User: The target is a DUF3368 domain-containing protein from Chloroflexota.

Target sequence: MSAVSNASPLIALARIGRFTLLHDLFDYILVPVAVWQEVVAQGTDRPGSAECEAAADAGWLECQAIQDTWAATLLQAHLGPGESEVIVLARESSAEWLLMDDDLGRAYALRLGLPVKGTVGILVAASHAGLIQDLQEALDALRLEGFRISDHLYSRVLREARHAGLG

Starting minibinder: DDDDEEEFDKVHSKAVFELSSIVNDAENGLNYDELKSKVNDYIKKKIKKLKDEGLIDDDDDENSEFVQILKELGRIILEKYKKLIQ

Folding the sequences together gives this model.
């Protein structure tokens, strides 16, 4: 199953040493050129750069250019270049999931009927799949690395995980 | 649940792809005036539809966020297309 990812989930998972969860949960990751430029070409000393290159070398991540550049141009009136291209690429590739943390971009994707996960949602899915043993520890690591998680979301996610018998 | 912000995002995102389709169909085949006519006709029809749905007051086009975004999308297309064919 394929997913198209924005920069934030890639960087965030790399910062906490959990980048390979992307492969474990999604068989194949597409990134548009804008995201590749941000994470890899322009971020050589930032988390995610080496991880994306290694994933591409290993064959489970691919940089793919969008075709509908007019749609991306119009979306960029309100969204960043990465978010704009992720939405377009997800439609063009019929990806099962769109991975994005930006609130406005997520809202646009949902209105277009595109399934969306953020970094927290990826960790929750990984916990459900038995790929991480301690969801709270992973969420705390994100916060320590500066990823914003509201107290309400943090508490809700952990409460739901305990009710489903997850740790 | 029926949040004005959700309806705005839905209208905006749908208009983006409808307008991109118009431009992509016209690519390499229309002069500027022909594309301008198609874009303006689209915007006019969309505004009428939104009035019929009650999202825009019949007598308040100038202050509607829906009208403003549709006109902005049209302006972006026409400015960029004009540069491409020069």
């Amino acid at each position: 199953m394929s997913a198209v990812s924005n920069a934030s989930p890639l960087i965030a998972l790399a910062r906490i040493g959990r980048f390979t969860l992307l492969h474990d949960l999604f068989d194949y990751i597409l990134v548009p050129v804008a995201v590749w430029q941000e994470v890899v070409a322009q971020g050589t000393d930032r988390p995610g750069s080496a991880e994306c290159e290694a994933a591409a070398d290993a064959g489970w991540l691919e940089c793919q250019a969008i075709q509908d550049t007019w749609a991306a141009t119009l979306l960029q009136a309100h969204l960043g270049p990465g978010e704009s291209e992720v939405i377009v690429l997800a439609r063009e590739s019929s990806a099962e999931w769109l991975l994005m943390d930006d609130d406005l971009g997520r809202a646009y994707a949902l209105r277009l009927g595109l399934p969306v996960k953020g970094t927290v949602g990826i960790l929750v899915a990984a916990s459900h799949a038995g790929l991480i043993q301690d969801l709270q520890e992973a969420l705390d690591a994100l916060r320590l690395e500066g990823f914003r998680i509201s107290d309400h979301l943090y508490s809700r996610v952990l409460r739901e995980a305990r009710h489903a018998g997850l740790g | 649940d029926d949040d004005d912000e959700e309806e705005f995002d839905k209208v905006h995102s749908k208009a983006v792809f409808e307008l991109s389709s118009i431009v992509n169909d016209a690519e390499n085949g229309l002069n500027y005036d022909e594309l301008k006519s198609k874009v303006n006709d689209y915007i006019k029809k969309k505004i009428k539809k939104l009035k019929d749905e009650g999202l825009i007051d019949d007598d308040d086009d100038e202050n509607s966020e829906f009208v403003q975004i549709l006109k902005e999308l049209g302006r972006i297309i026409l400015e960029k297309y004009k540069k491409l064919i020069q």

All structures and effects discussed here are computed predictions, judged at the binding interface, rather than measurements.

What does Glu6→Trp + Ser20→His do in the binder's first helix?

Model: The modelled interface deteriorates sharply, and no reliable pose emerges. In the starting design, Glu6 forms a salt bridge with target Arg111, while Ser20 hydrogen-bonds to the target's loop residue Asp68 and nestles against its Trp70 and Ala71. Tryptophan removes the charge, and histidine may be too bulky.

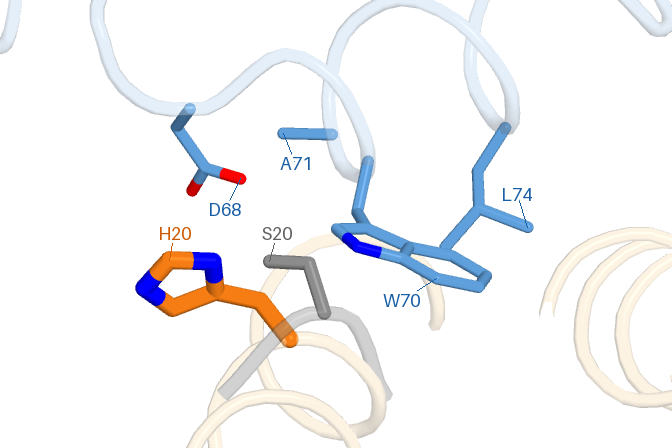
Ser20→His near target Asp68, Trp70 and Ala71, with the old side chain gray, the new one orange and the target's residues blue. The close-ups each come from a single predicted structure, whose polar contacts are dashed; some don't hold up in repeat predictions, and the text doesn't count them.

User: And Lys10→Ser + Ser20→Leu?

Model: This is computed to be very unfavorable, again without a dependable pose. Serine is probably too short to replace Lys10 against target Arg111, and leucine cannot make Ser20's hydrogen bond.

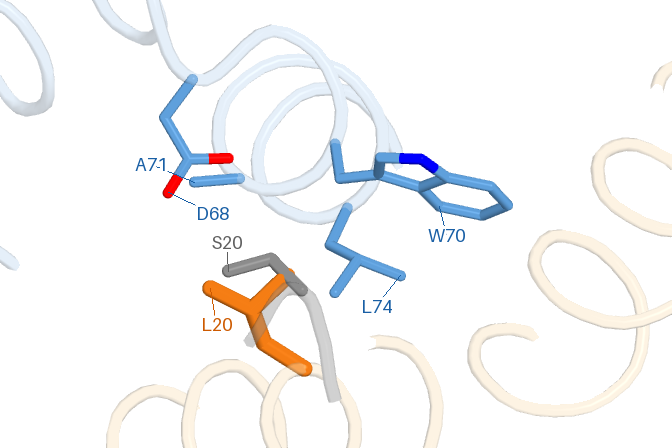
Ser20→Leu beside target Asp68, Trp70, Ala71 and Leu74.

User: What about Glu72→Ile + Tyr81→Arg, in the third helix?

Model: The calculation strongly disfavors it. Tyr81 lies against target Trp70, whereas arginine only grazes that ring, and binder Leu84 loses contact with it too. Position 72 stays peripheral, so weaker packing around the tryptophan is the likelier cause.

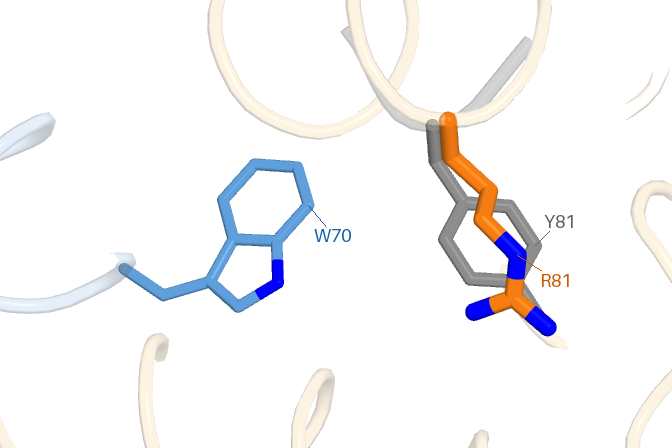
Tyr81→Arg next to target Trp70.

User: How does Val16→Glu + Ser20→Tyr fare?

Model: It is expected to hurt badly, and the binder cannot be placed with confidence. Val16 touches the target's nonpolar Ala71, Leu74 and Leu75, where a charge would be costly to bury. Tyrosine may also overfill Ser20's site.

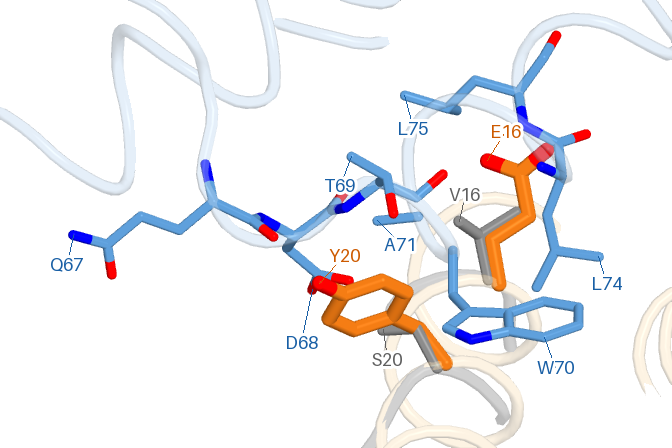
Val16→Glu + Ser20→Tyr, overlaid on the earlier pose, with target Asp68, Trp70, Ala71, Leu74 and Leu75.

User: What happens with Val23→Ile + Glu72→Ser?

Model: The modelled interface deteriorates. Isoleucine contacts target Trp70 just as valine does, and serine gives up Glu72's faint touch on target Ala77 and His78. These small differences offer no clear explanation.

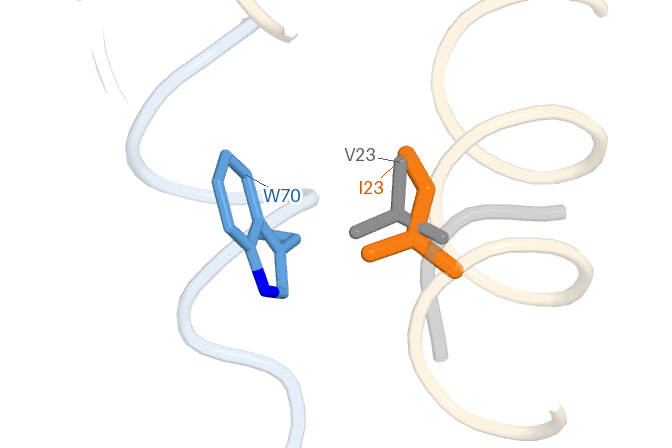
Val23→Ile against target Trp70.

User: And Glu6→Trp + Glu72→Trp?

Model: The pair is computed to be highly unfavorable. The new Trp72 rests on target Ala77 and His78, and Trp6 still lies against target Arg111, but the salt bridge is gone. Added bulk apparently cannot make up for that charge pairing, though neither mutation is tested alone.

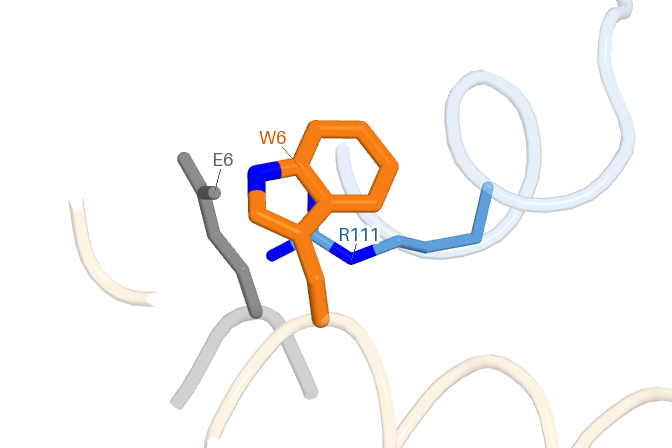
Glu6→Trp beside target Arg111.

User: What does His12→Gln + Leu19→Glu do?

Model: It is heavily disfavored by the calculation, and the binder shifts to another pose. His12 sits against target His78 and Tyr108, hydrogen-bonding to the latter, while Leu19 brushes target Leu74. Neither replacement keeps a lasting contact, suggesting that the histidine ring may help position the first helix.

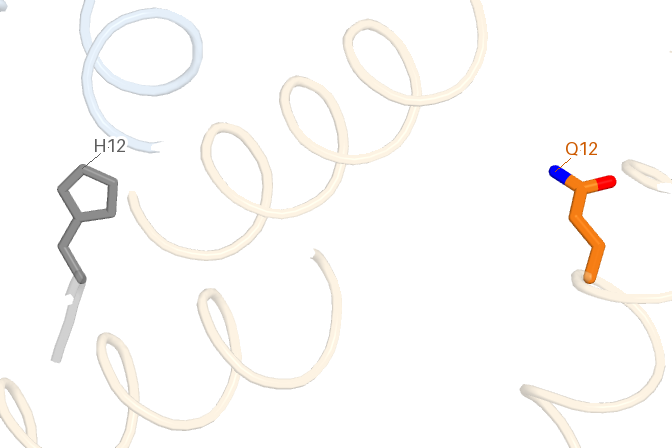
His12→Gln, with the old binder overlaid on the new pose and no target residue near enough to draw.

User: How about Leu73→Glu + Ile77→Leu?

Model: The modelled interface deteriorates severely, leaving no trustworthy pose. Both original residues cover target Leu74, and Ile77 also meets target Trp70. A charge in this hydrophobic cluster seems the greater disturbance, although leucine's different branching could matter.

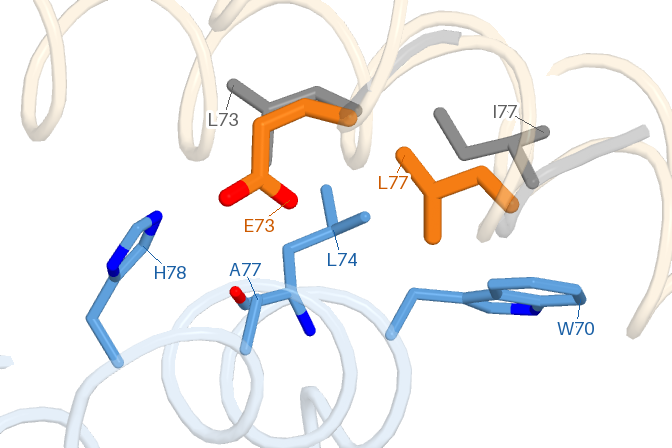
Leu73→Glu + Ile77→Leu, overlaid on the earlier pose, near target Trp70, Leu74, Ala77 and His78.

User: And Ile69→Glu + Lys80→Met?

Model: This is expected to hurt. Glu69 swaps packing against target His78 for a hydrogen bond, and binder His12 also bonds to that residue. Met80 stays on target Trp70 but loses lysine's hydrogen bond to target Thr73, along with a positive charge that may suit the aromatic ring.

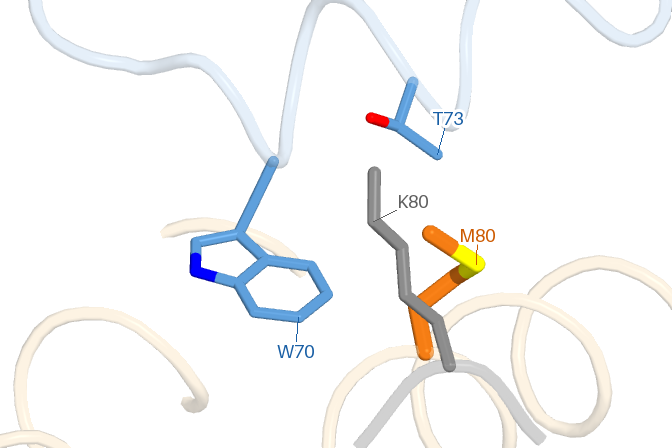
Lys80→Met near target Trp70 and Thr73.

User: What comes of Glu6→Ser + Val16→Leu?

Model: The calculation disfavors it by a wide margin. Ser6 no longer reaches target Arg111. Leu16 keeps valine's partners, but binder His12, Ser13 and Phe17 lose their packing on target His78, Tyr108 and Val88, respectively. The larger side chain may wedge the helix away, compounding the lost salt bridge.

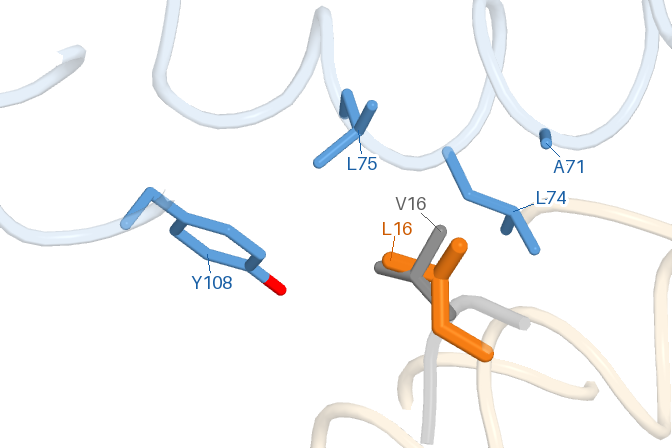
Val16→Leu among target Ala71, Leu74, Leu75 and Tyr108.

User: What about Lys14→His + Lys80→Arg?

Model: The modelled interface improves, and this becomes the running best. Lys14 has no stable partner, whereas His14 leans on target Leu112. Arg80 keeps the positive charge and lies against target Trp70 and Thr73, though without lysine's hydrogen bond. Binder Phe17 also reaches target Ile87. Closer packing plausibly explains the gain, but either mutation could be responsible.

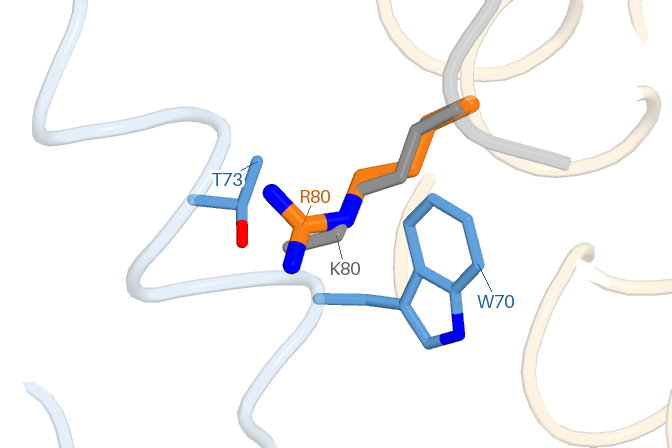
Lys80→Arg beside target Trp70 and Thr73.

User: With those carried forward, what does Glu27→Met + Ile76→Tyr do?

Model: It is computed to be strongly unfavorable. In the running best, Glu27 packs against target Trp70 and hydrogen-bonds to it, while methionine hardly reaches it. Tyr76 spreads beyond target Leu74 to Thr73 and Ala77, but binder Phe17 loses target Ile87 and binder Ile69 loses target His78. The bigger ring may disturb the fit.

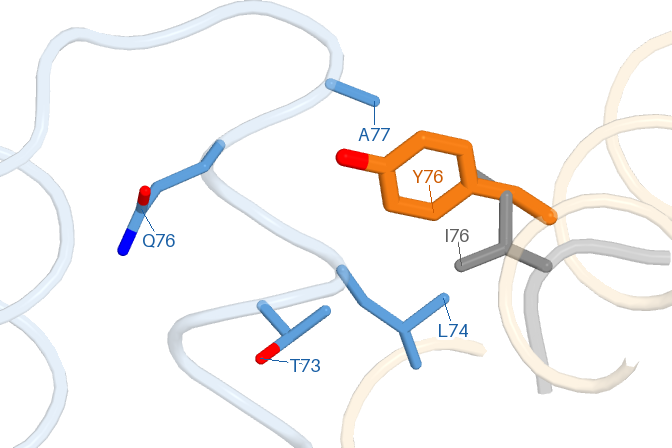
Ile76→Tyr near target Thr73, Leu74, Gln76 and Ala77.

User: And Ser13→Glu + Leu19→Arg?

Model: This is expected to hurt greatly, and the pose changes. Ser13 fits against target Tyr108 and Leu112, where a long, charged side chain probably lacks room. Glu13 ends up on target His78 instead, and Arg19 loses leucine's light contact with target Leu74.

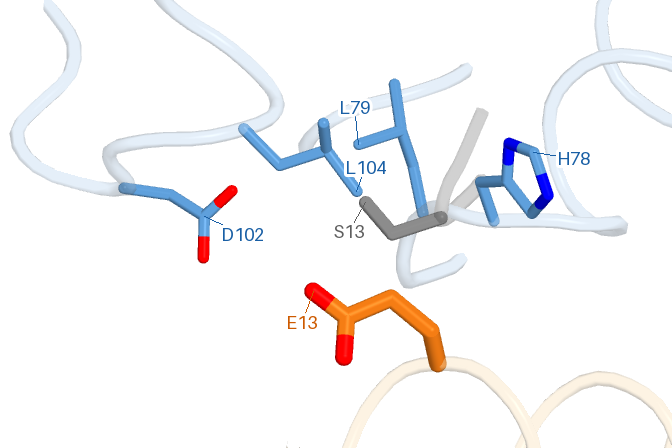
Ser13→Glu, with the old binder overlaid on the new pose, near target His78, Leu79, Asp102 and Leu104.

User: How does Ser20→Asn + Val23→Trp do?

Model: The calculation strongly disfavors it and finds no convincing pose. Both positions face target Trp70, so enlarging them may cause crowding. Asparagine can form hydrogen bonds, which hints that Ser20's size matters too, although every replacement there comes with a second mutation.

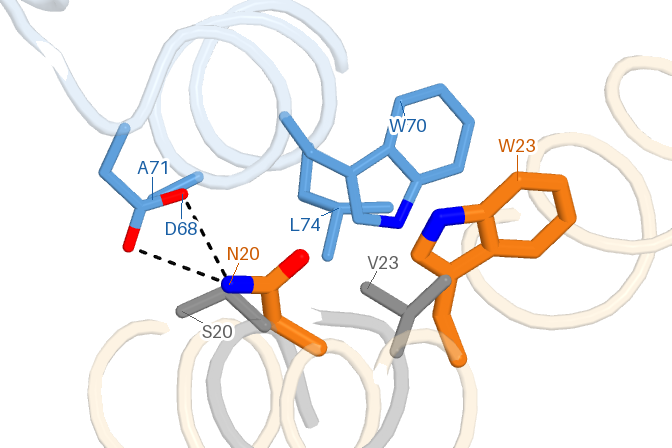
Ser20→Asn + Val23→Trp around target Asp68, Trp70, Ala71 and Leu74.

User: What about Val16→Ser + Glu65→Pro?

Model: The pair is computed to be favorable and becomes the running best. Ser16 gives up target Ala71 but keeps Leu74 and Leu75. Binder His12 now hydrogen-bonds to target Leu74's backbone and touches target Leu75, while binder Phe8 gains target His78 as binder Ile69 leaves it. A smaller residue at 16 may let the helix settle closer. Position 65 has no steady contact before or after, but proline could act indirectly.

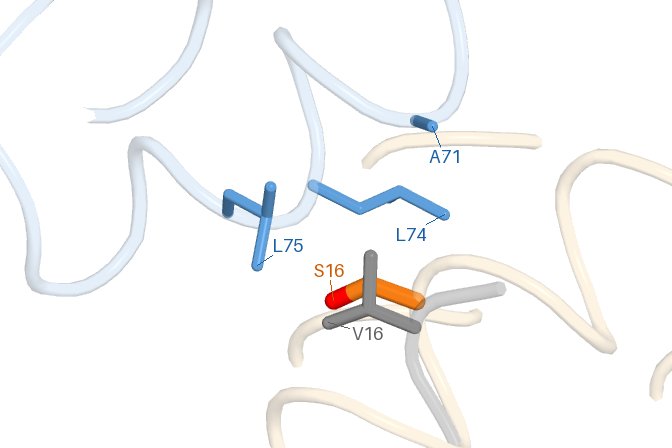
Val16→Ser facing target Ala71, Leu74 and Leu75.

User: Building on that, what does Val23→Ala + Glu72→Gln do?

Model: The modelled interface is essentially unchanged, so the running best stays. Alanine still contacts target Trp70, and Gln72 only skims target Ala77 where glutamate has no steady partner. Position 23 appears to tolerate shrinking.

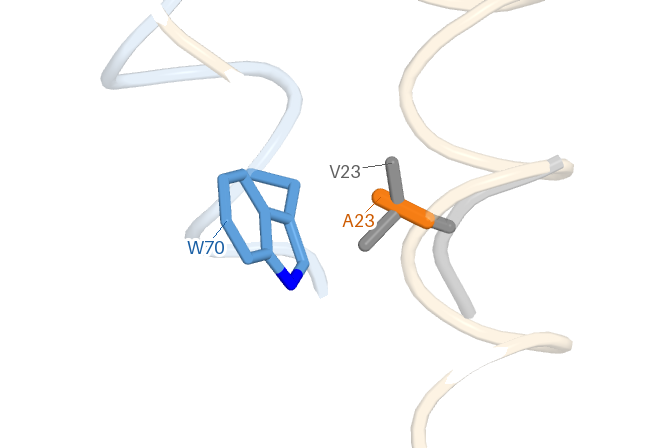
Val23→Ala next to target Trp70.

User: And Phe8→Tyr + Leu19→Phe?

Model: The modelled interface deteriorates drastically, with no credible pose. Phe8 rests on target His78 and Leu19 lightly touches target Leu74. The added hydroxyl or the new ring may fit poorly, but the contacts do not show which.

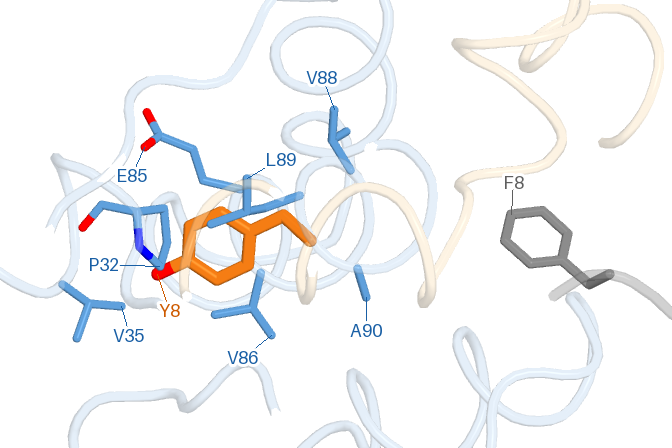
Phe8→Tyr, overlaid on the earlier pose, near target Pro32, Val35, Glu85, Val88 and Leu89.

User: Which design is best overall?

Model: The one carrying Lys14→His + Val16→Ser + Glu65→Pro + Lys80→Arg. Its interface is confidently predicted and is computed to be far more favorable than the starting one.

Final sequence: DDDDEEEFDKVHSHASFELSSIVNDAENGLNYDELKSKVNDYIKKKIKKLKDEGLIDDDDDENSPFVQILKELGRIILERYKKLIQ

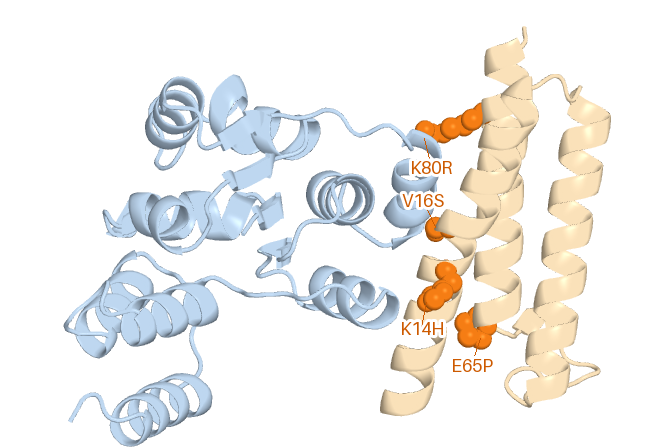
The final complex, with the target pale blue, the binder pale orange and side chains that differ from the start as orange spheres.

User: What does this target want from a binder?

Model: The predictions favor a first helix that lies close to the target, with small residues at binder positions 13, 16 and 20. Beside them, Phe17 fills a largely hydrophobic site formed by target Ala71, Leu75, Ile87, Val88, Arg91 and Leu112, and binder Phe8 rests on target His78.

Polar partners surround this core. Binder Glu6 pairs with target Arg111, whose backbone hydrogen-bonds to binder His14. Binder His12 bonds to target Tyr108 and the Leu74 backbone, and binder Ser20 and Asn24 bond to target Asp68.

On the third helix, the calculation favors hydrophobic Leu73, Ile76 and Ile77 over target Leu74, with binder Arg80, Tyr81 and Leu84 around target Trp70.

The predictions argue against enlarging positions 13, 16, 20 or 23, putting charges against target Leu74, and giving up the Glu6 salt bridge or the His12 and Tyr81 rings. Because the mutations come in pairs, each of these preferences remains an inference.